# A nanobody against a copper-binding protein

The nanobody covered a mixed surface on its target, a copper-binding protein: an aromatic and aliphatic patch bordered by arginine-bearing loops. All structures and outcomes here were computed, and none was measured in an assay.

Target: MKLRYSFCVSLLVCLLASQWVAADDITRRATRLEPLELNAADGFSIKRYELEAGVYYRWRIQSDGLEEYKLLAPDFFRESWIDQVVVEGLEVKPMGLHAVEFDRSGQMDVWFVTIRPGTYPFYIEGLERQGFSGEFVVK

Starting nanobody: QVQLQESGGGLVQPGGSLRLSCAASGDISNVILRGWYRQSPGKQRELVATIVGEDTIYHVYSVKGRFTISRENAKNAWYLQMNSLKPEDTGVYYCHALDYDNRQSWGQGTQVTVSS

Here is the predicted structure of the unmutated complex.
């Protein structure tokens, strides 16, 4: 219970020094990347992620459903450890990742640890020139 | 929280070998990455080798074939076997752990000196 509409008033005590309290996933606290939006008109919402090696990330990818999107990042996936892919609350624990594909609107979360520094492209197969080309920079 | 302690550093001639040990204690149930970093004078700390997840192993290319990382689950320990040591391997070696909550733990470091 924290102040919701008043940014100045602090006399109502909400117990959320831990507000974000038991509401967070207490088992996994990866660094959340800004979500990647796949938009048929605009391409990728983000074309560059700057990452640190040896850090646990969650990469949220969201499709507008207006194209079929096959997202590839083969060098990045090879040089990172893929912990899981989450789709509609279901967790897939892969031994590796080649691609993720959206045939409709939806969301996938890719949880990974960056391992080796480098610059790694990510892109939509066949739509690279339509704004669907970007890169991870891992330092 | 995880606490890490290195051992096994020292002075060795070129071509020699050392075995570094990292002992982990505390809350180790959530560790995802068990690794070794090194720092040469005047340089940034760099990854040497890591074990991630159950058994996935990565080495940096400059040590591949010469260094081997391993772990011993019963002792909550991991090791860096360093063979064919070169002067450029000189530095402070740190063991490192990352957990699923993105908390990092570092040892205090152990000096490795490769000198004739």
């Amino acid at each position: 219970m924290k102040l919701r509409y008043s940014f100045c008033v602090s006399l109502l005590v909400c117990l959320l020094a831990s507000q974000w309290v038991a509401a967070d996933d207490i088992t996994r606290r990866a660094t959340r990347l800004e979500p990647l939006e796949l938009n048929a008109a605009d391409g990728f919402s983000i074309k560059r992620y700057e990452l640190e090696a040896g850090v646990y990330y969650r990469w949220r990818i969201q499709s507008d459903g207006l194209e079929e999107y096959k997202l590839l990042a083969p060098d990045f996936f090879r040089e990172s450890w893929i912990d899981q892919v989450v789709v509609e609350g279901l967790e897939v624990k892969p031994m590796g990742l080649h691609a993720v594909e959206f045939d409709r609107s939806g969301q996938m979360d890719v949880w990974f640890v960056t391992i080796r520094p480098g610059t790694y492209p990510f892109y939509i197969e066949g739509l690279e020139r339509q704004g669907f080309s970007g890169e991870f920079v891992v330092k | 929280q995880v606490q890490l302690q290195e051992s096994g550093g020292g002075l060795v001639q070129p071509g020699g070998s050392l075995r570094l040990s990292c002992a982990a204690s505390g809350d180790i149930s959530n560790v995802i990455l068990r690794g070794w970093y090194r720092q040469s004078p005047g340089k940034q700390r760099e990854l040497v080798a890591t074990i991630v997840g159950e058994d996935t192993i990565y080495h940096v290319y400059s040590v591949k074939g010469r260094f081997t990382i391993s772990r011993e689950n019963a002792k909550n320990a991991w090791y860096l076997q360093m063979n064919s040591l070169k002067p450029e391997d000189t530095g402070v070696y740190y063991c490192h752990a990352l957990d699923y909550d993105n908390r990092q733990s570092w040892g205090q470091g152990t000096q490795v000196t490769v000198s004739s």

Numbering runs sequentially along each chain, not by an antibody scheme. The patch comprised target Y56, W81, V113 and I115, with R28, R29 and R116 at its edges. Each candidate was built from and compared with the reference, the best design up to that point.

## CDR2 and the aromatic patch

The CDR2 swap G53→L made binding far less likely, by the model. The glycine had only grazed target W81, and with leucine no reliable pose emerged. The loop may have lacked room for a side chain or needed glycine's backbone freedom.

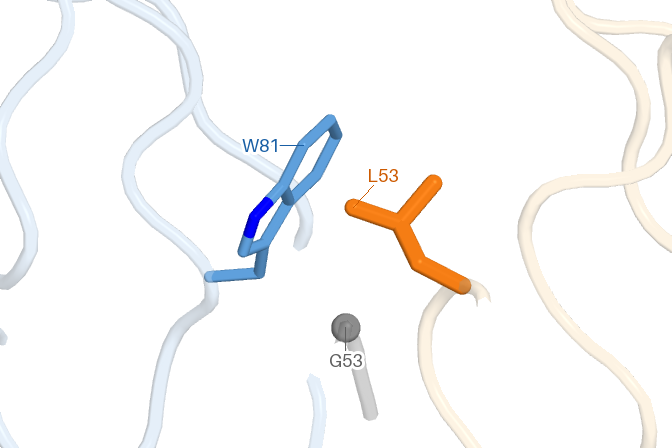
Binder G53→L beside target W81, with the old side chain gray, the new one orange and target residues blue. Only one of the repeated predictions is pictured each time, with dashes for its possible hydrogen bonds; the text follows the consensus of the predictions, so the two can differ.

Y58→I in CDR2, with L98→I and D101→T in CDR3, scored far below the reference. Binder Y58 had hydrogen-bonded to the target's S80 backbone and rested on I115 and R116, while L98 had met target V55 and V113, and D101 target R29. The candidate could not be placed confidently, and no single swap could be blamed.

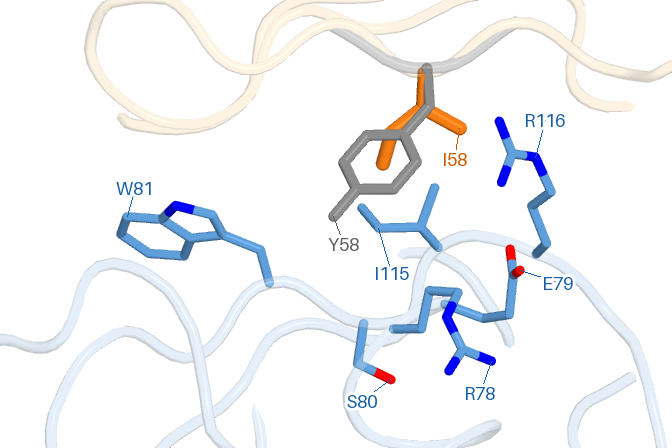
Binder Y58→I, overlaid on the earlier pose, near target S80, W81, I115 and R116.

## CDR3 around target Y56

Y100→R was favored by the calculation and became the reference. The tyrosine had lain against target R28 and Y56. Arginine kept the Y56 contact and formed a salt bridge with target D83, which plausibly outweighed its nearness to the positive target K93. Elsewhere, binder L33 gained target G54, while some contacts went, including binder Y58's hydrogen bond.

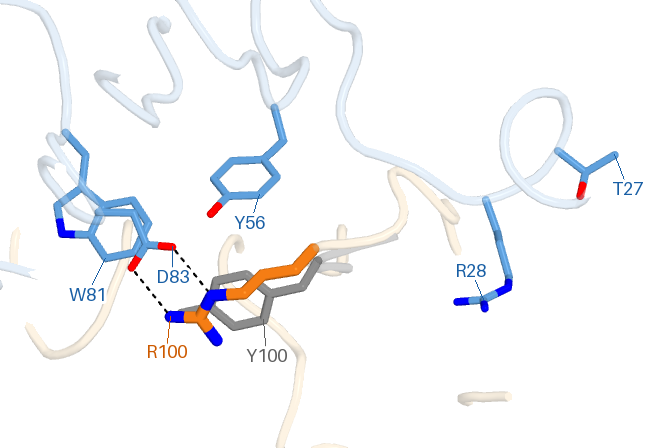
Binder Y100→R near target R28, Y56 and D83.

L98→H outperformed that reference in silico and was carried forward. By then the leucine only skimmed target G54, V55 and Y56, whereas histidine hydrogen-bonded to the G54 backbone. Exposed backbone probably suited a polar partner better than a loosely seated hydrocarbon.

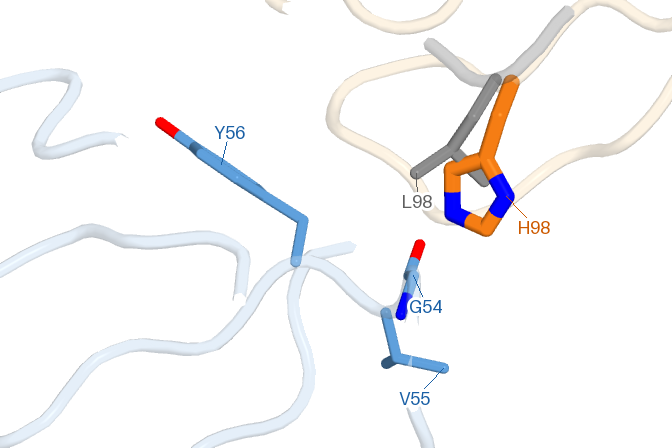
Binder L98→H beside target G54, V55 and Y56.

Combining V52→I with the reversions H98→L and R100→Y was computed to be strongly unfavorable. The bonds to target G54 and D83 disappeared, and binder residue 52 kept target W81 but lost I115. Tyrosine's return to target R28 and a new backbone hydrogen bond with R29 did not compensate, although the three swaps' effects could not be separated.

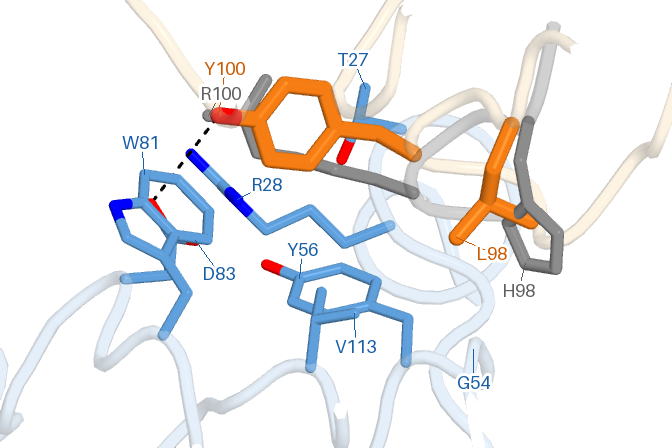
Binder R100→Y and H98→L near target R28, G54, Y56, D83 and V113.

## Around target W81 and I115

Y58→T scored far below the reference. Threonine still touched target I115 but no longer reached R116, and binder L33 and T50 both lost I115. The large ring seemed to support packing across this whole corner.

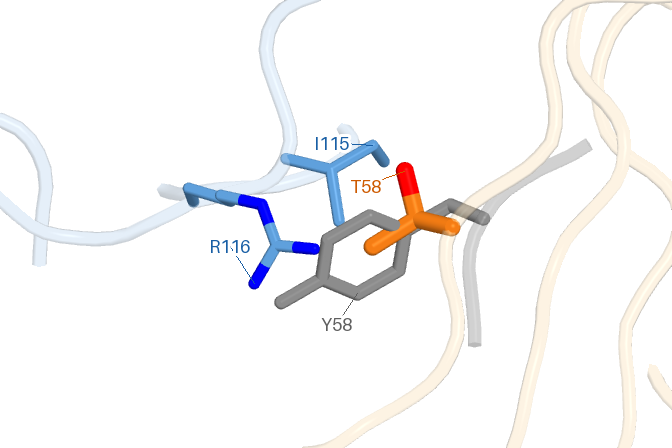
Binder Y58→T beside target I115 and R116.

With T56→M in CDR2, the nanobody was more likely to bind, by the model, and this became the reference. Threonine had barely reached target W81, but methionine lay along E79, S80 and W81. Its long, flexible side chain apparently covered surface that threonine left open.

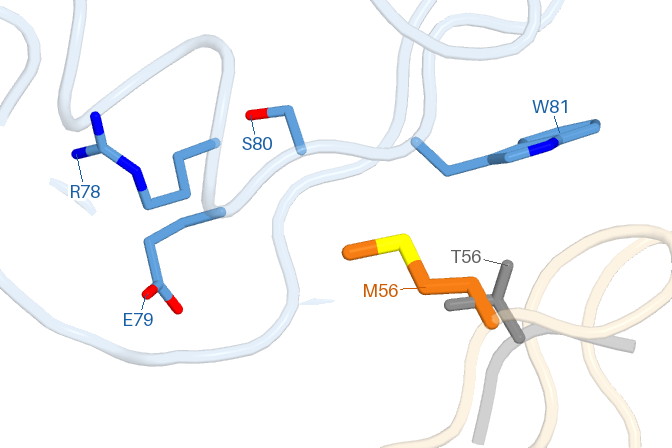
Binder T56→M beside target E79, S80 and W81.

The calculation favored N30→E in CDR1 together with V52→A and D101→Y, and all three were kept. Binder N30 and D101 had lacked steady contacts; now glutamate formed a salt bridge with target R29, and tyrosine lay against target T27, R28 and R29. Alanine retained target W81 but gave up V113 and I115. Binder R100 also gained contact with target R29 and a backbone hydrogen bond with A30. The gain belonged to the set as a whole.

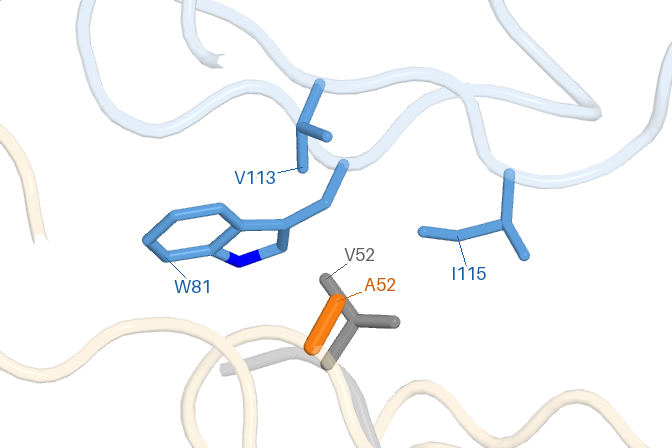
Binder V52→A near target W81, V113 and I115.

G53→D underperformed badly in silico. Glycine's faint contact with target W81 gave way to a complex with no dependable pose. Since leucine had done likewise, a need for glycine's size or flexibility was a likelier explanation than charge.

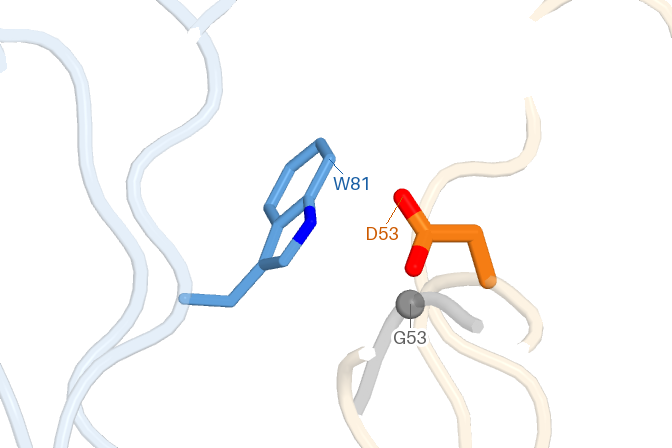
Binder G53→D beside target W81.

## CDR1, CDR3 and the charged rim

N102→E in CDR3 was heavily disfavored by the calculation. Asparagine had rested on target Y56 and hydrogen-bonded to its backbone and to target T31. Glutamate kept the T31 bond and paired with target R32, but lost Y56; the pose shifted and binder E30 parted from target R29. An amide can donate hydrogen bonds where a carboxylate cannot, which may have mattered here.

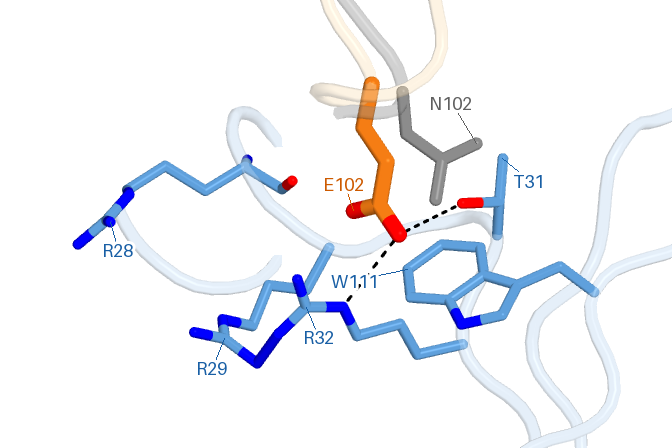
Binder N102→E near target R29, T31 and R32, with the earlier binder overlaid on the new pose.

I32→E in CDR1 left the nanobody far less likely to bind, by the model. Isoleucine had sat against target Y56 and W81, and glutamate yielded no trustworthy pose. Burying a charge against those rings was probably costly.

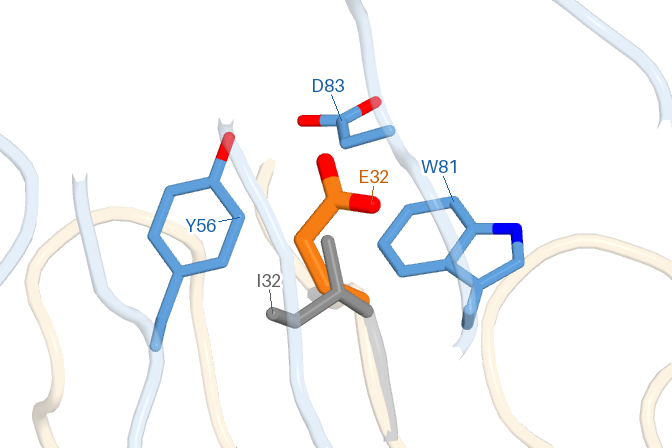
Binder I32→E, overlaid on the earlier pose, near target Y56, W81 and D83.

R100→L scored below the reference. Leucine preserved the contacts with target R29 and Y56 and the backbone bond with A30, but could not pair with D83. That salt bridge thus appeared to be worth more than relief from the like charge of target K93.

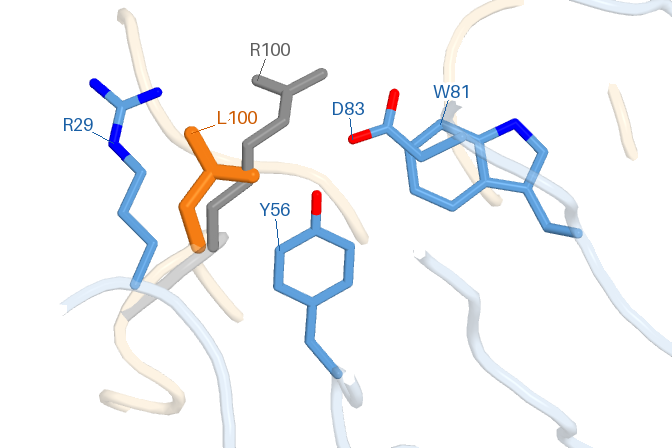
Binder R100→L near target R29, Y56, W81 and D83.

E30→P was computed to be unfavorable. The salt bridge with target R29 vanished, and proline made no lasting contact. The lost charge was a likely cause, though proline may also have constrained CDR1.

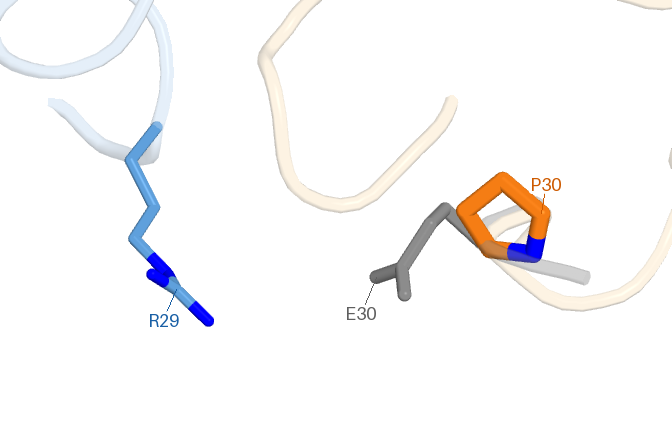
Binder E30→P beside target R29.

E30→D scored about level with the reference, which stayed in place. Aspartate also paired with target R29, suggesting that charge mattered more than side-chain length here.

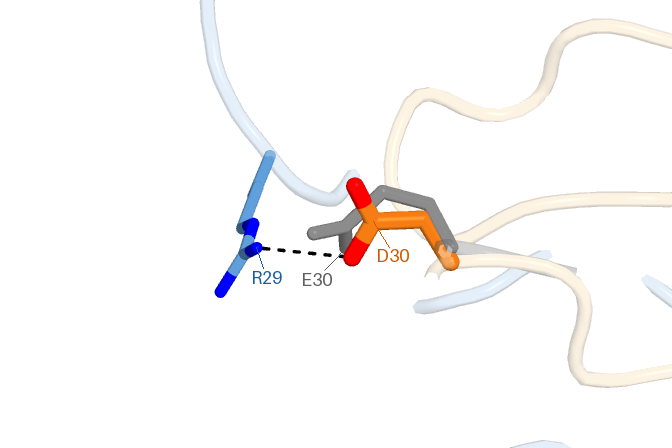
Binder E30→D beside target R29.

## Across the hydrophobic face

L33→V in CDR1, with T50→I and Y58→D in CDR2, greatly underperformed in silico. Binder residue 33 traded target G54 and I115 for Y56, isoleucine added target G54, and aspartate formed a salt bridge with target R116. The pose shifted, and binder E30 lost target R29 while M56 lost target E79 and S80. The new contacts apparently did not offset these losses, and no swap was individually accountable.

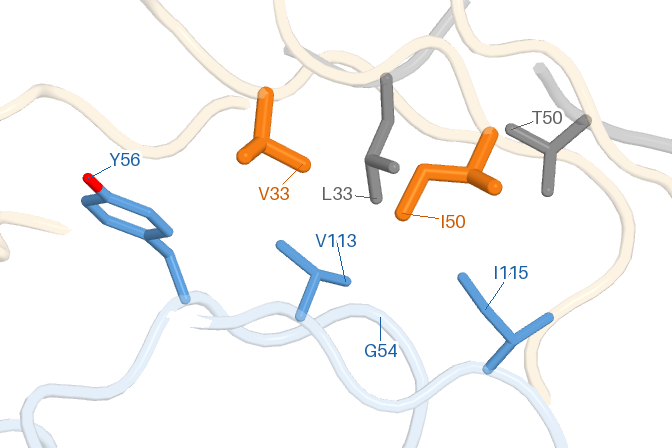
Binder L33→V and T50→I near target G54, Y56, V113 and I115.

M56→A, Y58→L and R100→D together were strongly disfavored by the calculation. Alanine kept only target W81, and leucine exchanged target R116 for W81 and V113. Aspartate paired with target R29 but lost Y56 and D83. In the shifted pose, binder E30 lost that same arginine and I32 left target W81. Any of the swaps could have contributed.

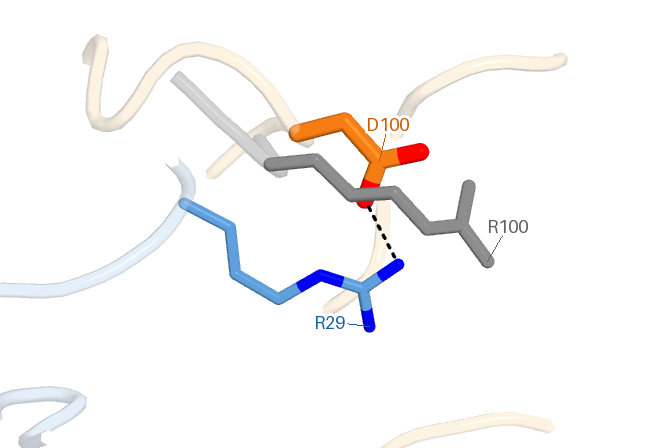
Binder R100→D beside target R29, with the earlier binder overlaid on the new pose.

## What the target wants

The best design carried N30→E, V52→A, T56→M, L98→H, Y100→R and D101→Y. It scored far above the start, with a confidently predicted interface.

Final nanobody: QVQLQESGGGLVQPGGSLRLSCAASGDISEVILRGWYRQSPGKQRELVATIAGEDMIYHVYSVKGRFTISRENAKNAWYLQMNSLKPEDTGVYYCHAHDRYNRQSWGQGTQVTVSS

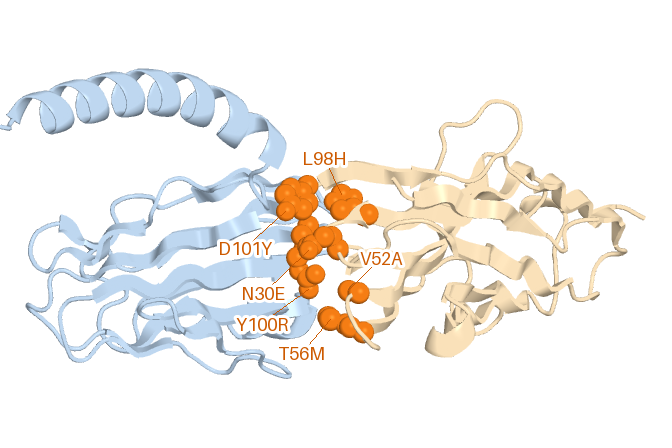
The final complex, with the target pale blue, the binder pale orange and side chains that differ from the start as orange spheres.

The predictions favored a hydrophobic centre: binder I32 against target Y56 and W81, a long side chain such as M56 along target E79 to W81, and the ring of Y58 over target I115 and R116. Binder L33 and T50 also covered I115, but were never varied alone.

Around that centre, they favored matched polar groups: an acid at binder 30 for target R29, arginine at 100 for target D83, histidine at 98 for the target's G54 backbone, and asparagine at 102 for target T31 and the Y56 backbone. Binder A52 and Y101 belonged to the best design, but their separate value remained unknown.

The predictions argued against replacing binder G53, putting an acid at 32 or shrinking Y58. New salt bridges were not enough in themselves: every candidate that gained one while shifting the pose scored far below its reference.